Client: The target is the probable endolytic peptidoglycan transglycosylase RlpA, from bacteria.

Target sequence: MRLLKFVCFSSVLGLLYACSPKVSQQGKASYYADKFDGRKTASGEIFRNHKLTAAHKTLPFGTKVKVTNLNNGKTVKVRVNDRGPFVAGRIIDLSKKAAKKIDIDKEGVAKVKITYKK

Starting minibinder sequence: QEFESLAEIAKAADKFSDEEMERVVFDFFRRNGEDAIEQMKSLSSLEQEFFLPILKKFLKEEKKKKQ

Folding the sequences together gives this model.
């Protein structure tokens, strides 16, 4: 009986350890104009140009996402606080600060990879 | 300047005063009708919130013209 309880406890720990895979997605990114500063996002948080935030169709608000510009390899980490964009091929919209960190603020729309834990 | 999509207008928003922005958006809605409304729905929620009051004003003014 003691051995059976020990095995069950060990199995639960193994399941918790195995439940955090990284996921990646490729697509196009854009960014918000400065004029949108101070407006409310879908999460209810106020958007700020200088914060590292993003819009995503379905990721839970608060999810941390690594965004890689596929043209130059630069990365930035952002927090999801908004919904969309809903255009085919567009997977993320970035704050201006996030876009500047990976040099896409001059391109308008850029190819990216996003990586996050499920 | 003539824009091909609402997404282009949203990206160029910093180039315009509020008054100029309203005129650019009204012209886009006139030229594109219901397609412009579908384009608005495809934007991020923050961008939709930006255009929504402009769309409401446009529709109110178009209703006056039909009376």
């Amino acid at each position: 009986m003691r051995l059976l309880k020990f095995v069950c406890f060990s199995s639960v720990l193994g399941l918790l350890y195995a439940c955090s895979p990284k996921v990646s997605q490729q697509g196009k990114a854009s960014y918000y104009a400065d004029k949108f500063d101070g407006r409310k996002t879908a999460s209810g948080e106020i958007f700020r140009n200088h914060k590292l935030t993003a819009a995503h169709k379905t990721l839970p608000f608060g999810t941390k996402v690594k965004v890689t510009n596929l043209n130059n390899g630069k990365t930035v980490k952002v927090r999801v606080n908004d919904r969309g964009p809903f255009v085919a091929g567009r997977i993320i919209d970035l704050s201006k600060k996030a876009a500047k960190k990976i040099d896409i603020d001059k391109e308008g729309v850029a190819k990216v990879k996003i990586t996050y834990k499920k | 300047q003539e824009f091909e999509s609402l997404a282009e207008i949203a990206k160029a928003a910093d180039k315009f005063s509020d008054e100029e922005m309203e005129r650019v958006v009204f012209d886009f809605f006139r030229r594109n009708g219901e397609d412009a409304i579908e384009q608005m729905k495809s934007l991020s929620s923050l961008e939709q919130e930006f255009f929504l009051p402009i769309l409401k004003k446009f529709l109110k003014e178009e209703k006056k013209k039909k009376q």

Consultant: All structures and binding outcomes here are computed predictions, with no experimental measurements behind them.

Client: Would A10L/F50I hurt how this binder sticks to the target?

Consultant: Yes, it's predicted to hurt badly. In the binder's first helix, Ala10 grazes target Ala33 and Phe36, while Leu10 rests against Phe36. In the fourth helix, Ile50 meets target Lys35, Phe36 and Arg39, just as Phe50 does. Binder Ser44 also gains contact with target Gly84. These contacts don't explain the loss, and neither replacement can be blamed alone. The starting design remains the incumbent.

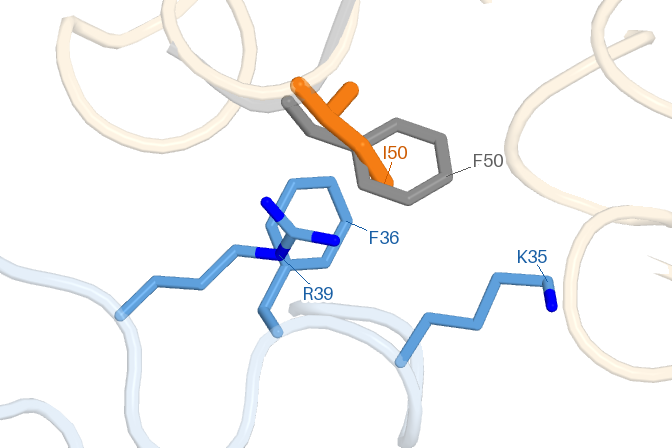
F50I is shown beside target Lys35, Phe36 and Arg39, with the old side chain gray, the new one orange and target residues blue. The close-ups each come from a single predicted structure, whose polar contacts are dashed; a bond that most other predictions lack is treated as absent in the text.

Client: True or false: S42N would boost the binder's affinity for the target.

Consultant: False; predicted affinity stays level. Ser42, in the binder's third helix, forms a backbone-to-backbone hydrogen bond with target Phe86. Asn42 keeps it and adds another to Val87. Neither bond uses the side chain, which may be why the replacement matters little. Ser42 stays.

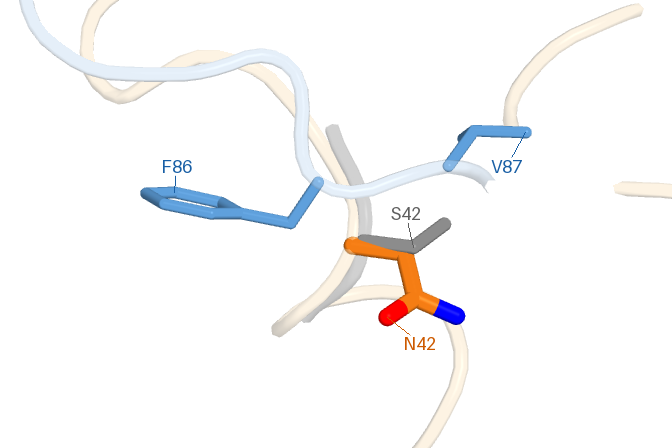
S42N is shown with target Phe86 and Val87.

Client: What does P53E do to the binder's affinity?

Consultant: It's predicted to raise it. Pro53, in the binder's fourth helix, has no lasting target contact, whereas Glu53 forms a salt bridge with target Arg39. Binder Ala10 also settles against target Phe36. The charge pairing plausibly helps, and removing a proline may steady the helix. This candidate becomes the incumbent.

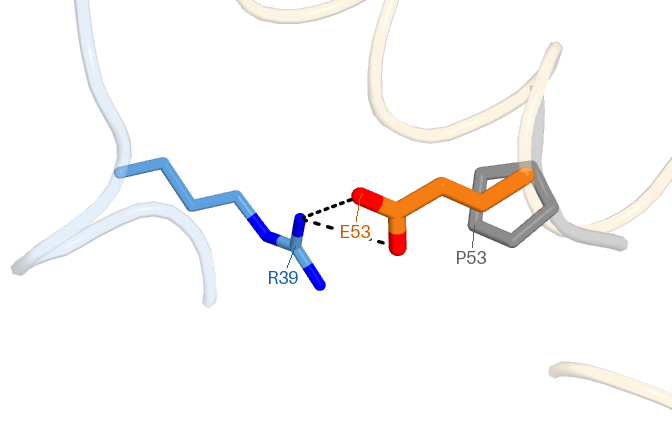
P53E is shown with target Arg39.

Client: Is L46Q bad news for binding?

Consultant: Yes, the prediction is very bad news. Leu46, in the binder's fourth helix, nestles among target Tyr32, Phe36, Arg39 and Phe47, and its backbone hydrogen-bonds to Asp82. With Gln46, the binder has no reliable placement. A polar amide is probably a poor substitute for leucine among those aromatic rings, and the incumbent stands.

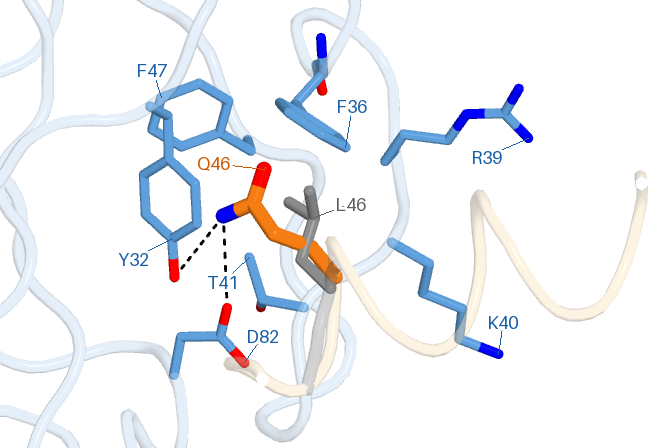
L46Q is shown with target residues including Tyr32, Phe36, Arg39 and Phe47.

Client: Does the Q48R candidate show enhanced affinity over the incumbent?

Consultant: No, predicted affinity is comparable. Gln48, also in the binder's fourth helix, only brushes target Phe86, and so does Arg48. The added positive charge appears to find no partner, and the replacement isn't kept.

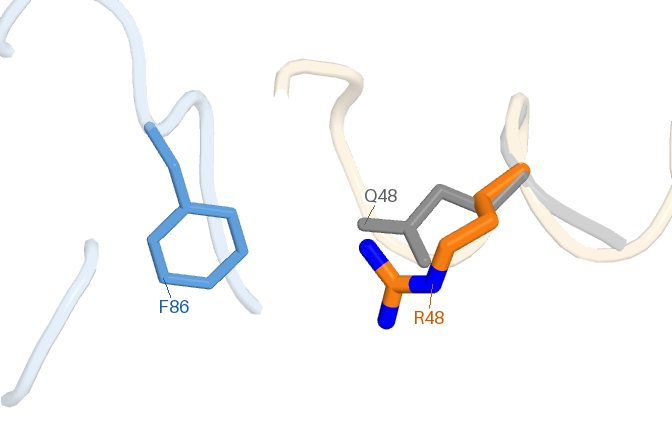
Q48R is shown with target Phe86.

Client: Would F50K hurt how the binder sticks?

Consultant: Yes, it's expected to hurt severely. In the incumbent, Phe50 lies against target Phe36 and Arg39; with Lys50, the bound arrangement becomes uncertain. Lysine removes an aromatic surface and would bring positive charge near Arg39, either of which could account for the loss. Phe50 stays.

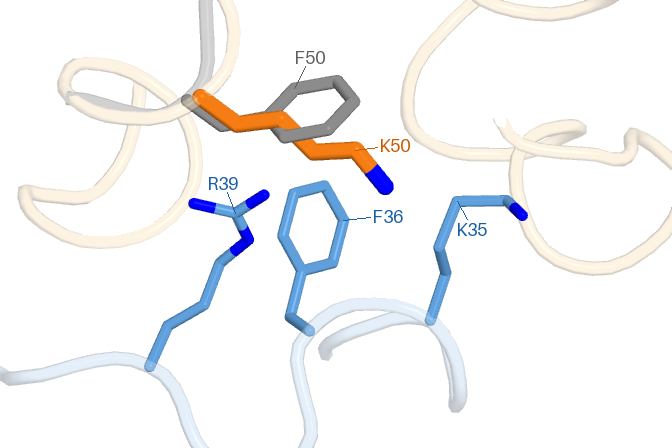
F50K is overlaid on the incumbent's pose, beside target Lys35, Phe36 and Arg39.

Client: True or false: S44P/E53P would boost affinity.

Consultant: False; computed affinity stays about level. Ser44, in the loop before the binder's fourth helix, touches target Tyr32 and hydrogen-bonds to Asp93. Pro44 gives up that bond but fits against Tyr32, Pro85 and Asp93. Restoring binder Pro53 removes the salt bridge to target Arg39. Elsewhere, binder Leu46 gains packing with target Thr41 and Asp82, while binder Lys11 loses its packing with target Gly108. The snugger loop may offset the loss of Glu53, but the incumbent is retained.

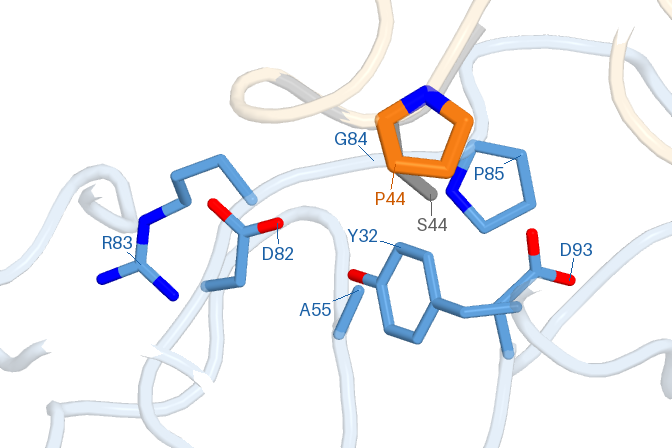
S44P is shown with target residues including Tyr32, Pro85 and Asp93.

Client: What does S44I/S45E do to affinity?

Consultant: It lowers predicted affinity sharply. Binder Ser44 contacts target Tyr32 and Asp93, and binder Ser45 pairs its backbone with that of target Arg83. The candidate has no dependable pose from which to read new contacts. Larger side chains may crowd this close approach, though their separate effects are unknown. Neither is kept.

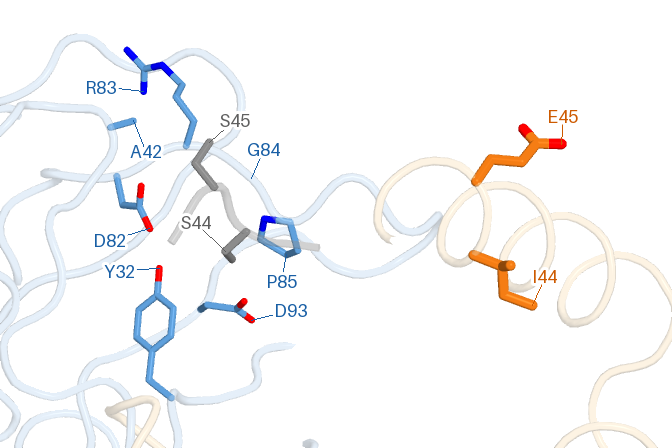
S44I/S45E is overlaid on the incumbent's pose, near target residues including Tyr32, Ala42, Arg83 and Asp93.

Client: Is A7S/M21F bad news for binding?

Consultant: No, it's predicted to be good news. Neither Ala7, in the binder's first helix, nor Met21, in its second, touches the target consistently. Ser7 adds a hydroxyl and hydrogen-bonds to target Arg90, while Phe21 leans on target Lys35, whose long hydrocarbon stem can suit a ring. Binder Leu46 also picks up target Thr41. Against that, binder Lys11 loses hydrogen bonds to target Ser30 and the Gly108 backbone, and sits near the similarly charged Arg90. Either replacement could drive the gain, and both enter the new incumbent.

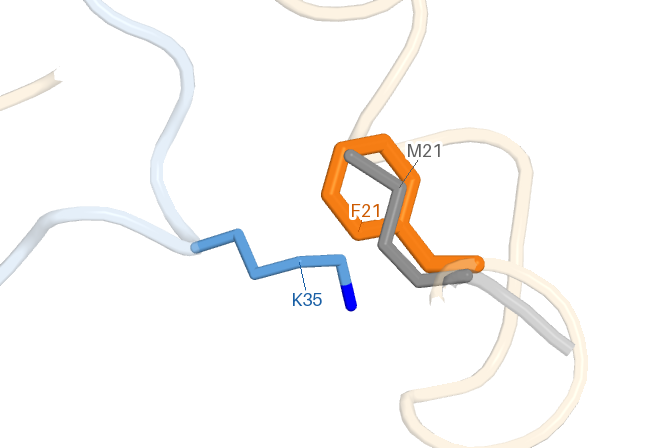
M21F is shown with target Lys35.

Client: Does the L46K candidate show enhanced affinity over that incumbent?

Consultant: No, modelled affinity is greatly diminished. Binder Leu46 now sits among target Tyr32, Phe36, Arg39, Thr41 and Phe47, whereas Lys46 leaves the docking unresolved. As with glutamine, the likely problem is a polar group in a largely hydrophobic pocket, here with a positive charge beside Arg39 as well. Leu46 stays.

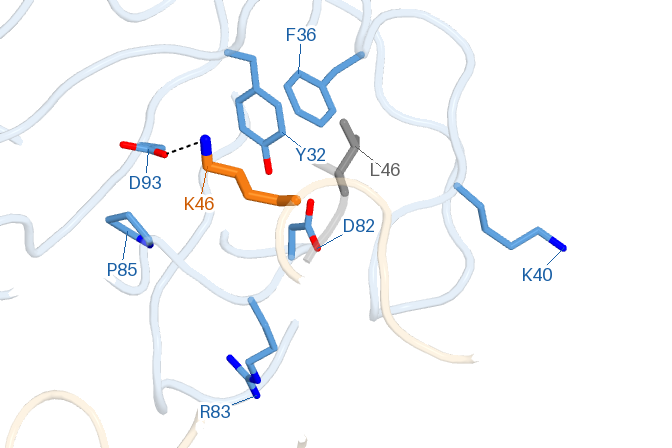
L46K is shown with target residues including Tyr32, Phe36 and Asp82.

Client: Would S44L hurt the binder's hold on the target?

Consultant: Yes, it's predicted to hurt a great deal. Binder Ser44 fits beside target Tyr32 and bonds to Asp93, but Leu44 yields no trustworthy placement. Leucine is probably too bulky for the space, which would also fit the result for the pair containing Ile44. The incumbent stands.

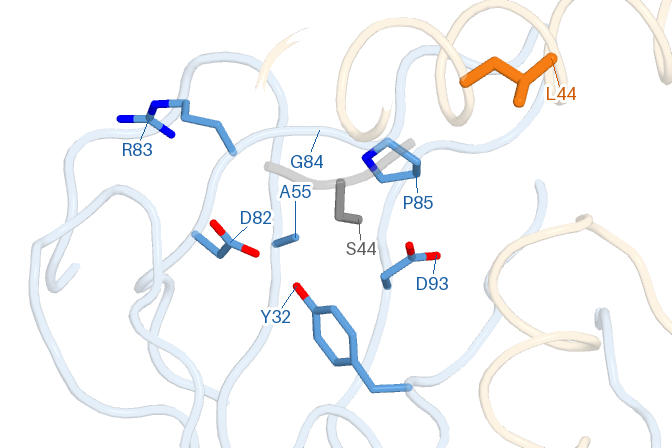
S44L is overlaid on the incumbent's pose, among target residues including Tyr32, Ala55, Pro85 and Asp93.

Client: True or false: L43W would boost affinity.

Consultant: False; predicted affinity falls steeply. Leu43, in the same binder loop, only skims target Pro85 and Phe86, as does Trp43. Farther along, binder Leu46 loses contact with target Thr41, and binder Phe50 with target Lys35. The large ring may disturb how the fourth helix sits, but the local contacts don't explain such a drop. Leu43 stays.

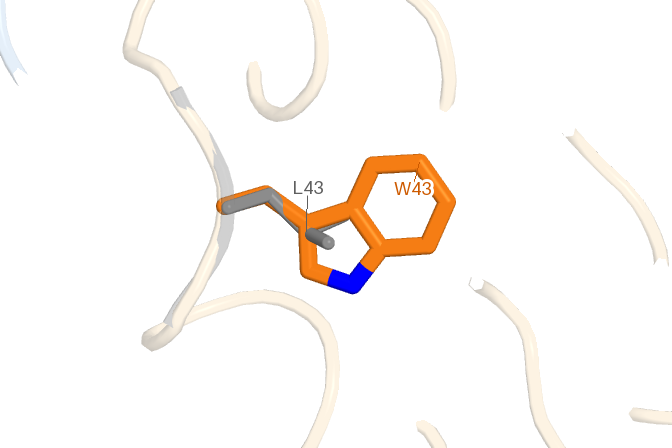
L43W is shown, with no target residue near enough to draw.

Client: What does S44L/L46W do to affinity?

Consultant: It's expected to lower it drastically. The incumbent has Ser44 bonded to target Asp93 and Leu46 in the aromatic pocket; the candidate has no clear binding position. Leu44 is already damaging alone, so this says little about whether the pocket could accept tryptophan. Neither replacement is kept.

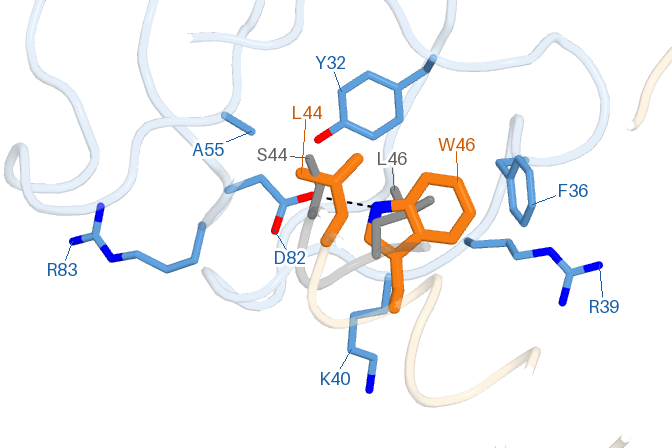
S44L/L46W is shown with target residues including Tyr32, Phe36, Arg39 and Ala55.

Client: Is A10V/K41S bad news for binding?

Consultant: Yes, a large loss is predicted. Binder Ala10 rests on target Phe36, whereas Val10 only grazes Ala33 and Phe36. In the binder's third helix, Lys41 and Ser41 alike hardly reach target Phe86. Binder Ser7 loses its hydrogen bond to target Arg90, and binder Ser42 loses the backbone bond it makes to target Val87 in the incumbent. Branched valine might shift the first helix, but its effect can't be separated from that of Ser41. The incumbent stands.

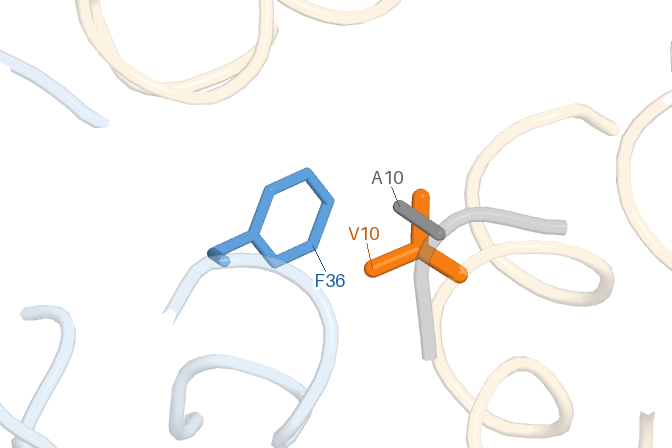
A10V is shown with target Phe36.

Client: Does the S44T candidate show enhanced affinity over the incumbent?

Consultant: Yes, predicted affinity is enhanced. Binder Thr44 lacks serine's hydrogen bond to target Asp93, but extends the packing from Tyr32 alone to Ala55, Pro85 and Asp93 too. Binder Leu46 gains contact with target Lys40, while binder Ser42 loses its backbone bond to target Val87. One extra methyl group seems to fill a space too small for leucine. This candidate becomes the incumbent.

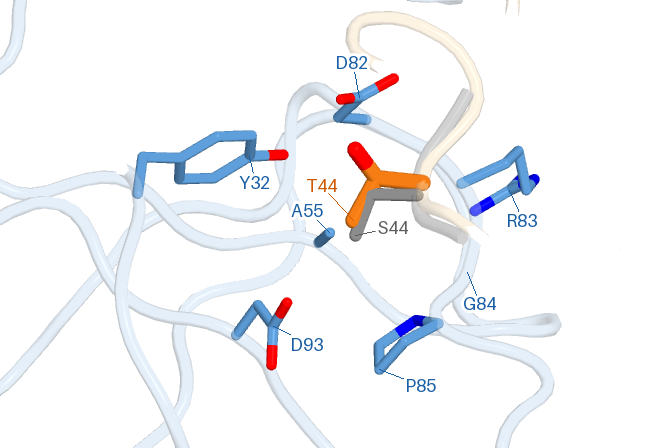
S44T is shown with target residues including Tyr32, Ala55, Pro85 and Asp93.

Client: Would K66S hurt how the binder sticks?

Consultant: No, no real effect is expected. At the far end of the binder's fourth helix, neither Lys66 nor Ser66 keeps any contact with the target, which probably explains the indifference. Lys66 stays.

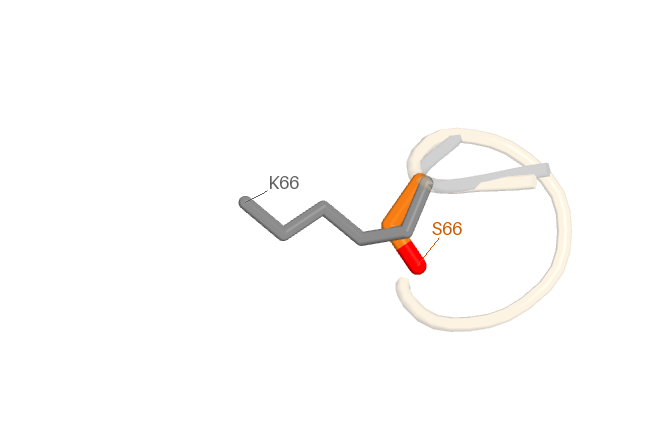
K66S is shown, with no target residue close enough to appear.

Client: Which design is best overall?

Consultant: The one carrying A7S/M21F/S44T/P53E. It is predicted to bind far better than the starting design, and its interface is modelled with confidence.

Final sequence: QEFESLSEIAKAADKFSDEEFERVVFDFFRRNGEDAIEQMKSLTSLEQEFFLEILKKFLKEEKKKKQ

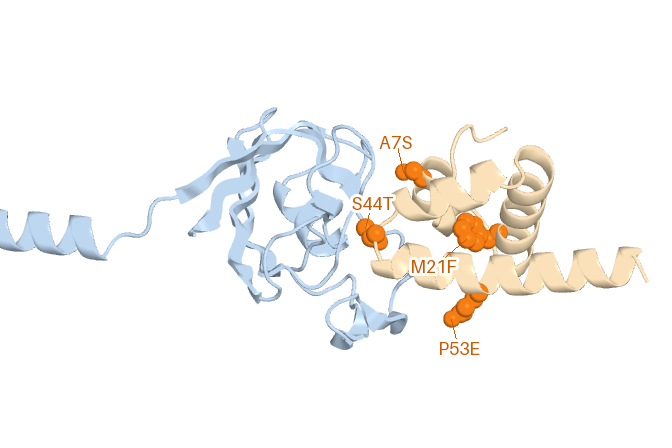
The final complex is shown with the target pale blue, the binder pale orange and side chains that differ from the start as orange spheres.

Client: What does this target want from a binder?

Consultant: The predictions favor a hydrophobic center, with binder Leu46 among target Tyr32, Phe36 and Phe47, and binder Phe50 against target Phe36 and Arg39. Beside it, binder position 44 suits a compact side chain, with threonine preferred to serine. Binder Ser42 and Ser45 flank that spot with backbone bonds to target Phe86 and Arg83.

Around the center, they favor partners for the target's basic residues. Binder Glu53, Asp14 and Asp18 form salt bridges with target Arg39, Lys96 and Lys35 respectively, though the aspartates go untested. Binder Ser7 and Phe21 are favored as a pair, offering a hydrogen bond to target Arg90 and an aromatic surface to target Lys35.

They disfavor polar or charged side chains at binder position 46, lysine at 50, leucine's bulk at 44 and tryptophan at 43. Keeping Ala10 small looks prudent, although both larger replacements come with another change. The replacements at 48 and 66, where side chains scarcely reach the target or miss it, bring no predicted gain.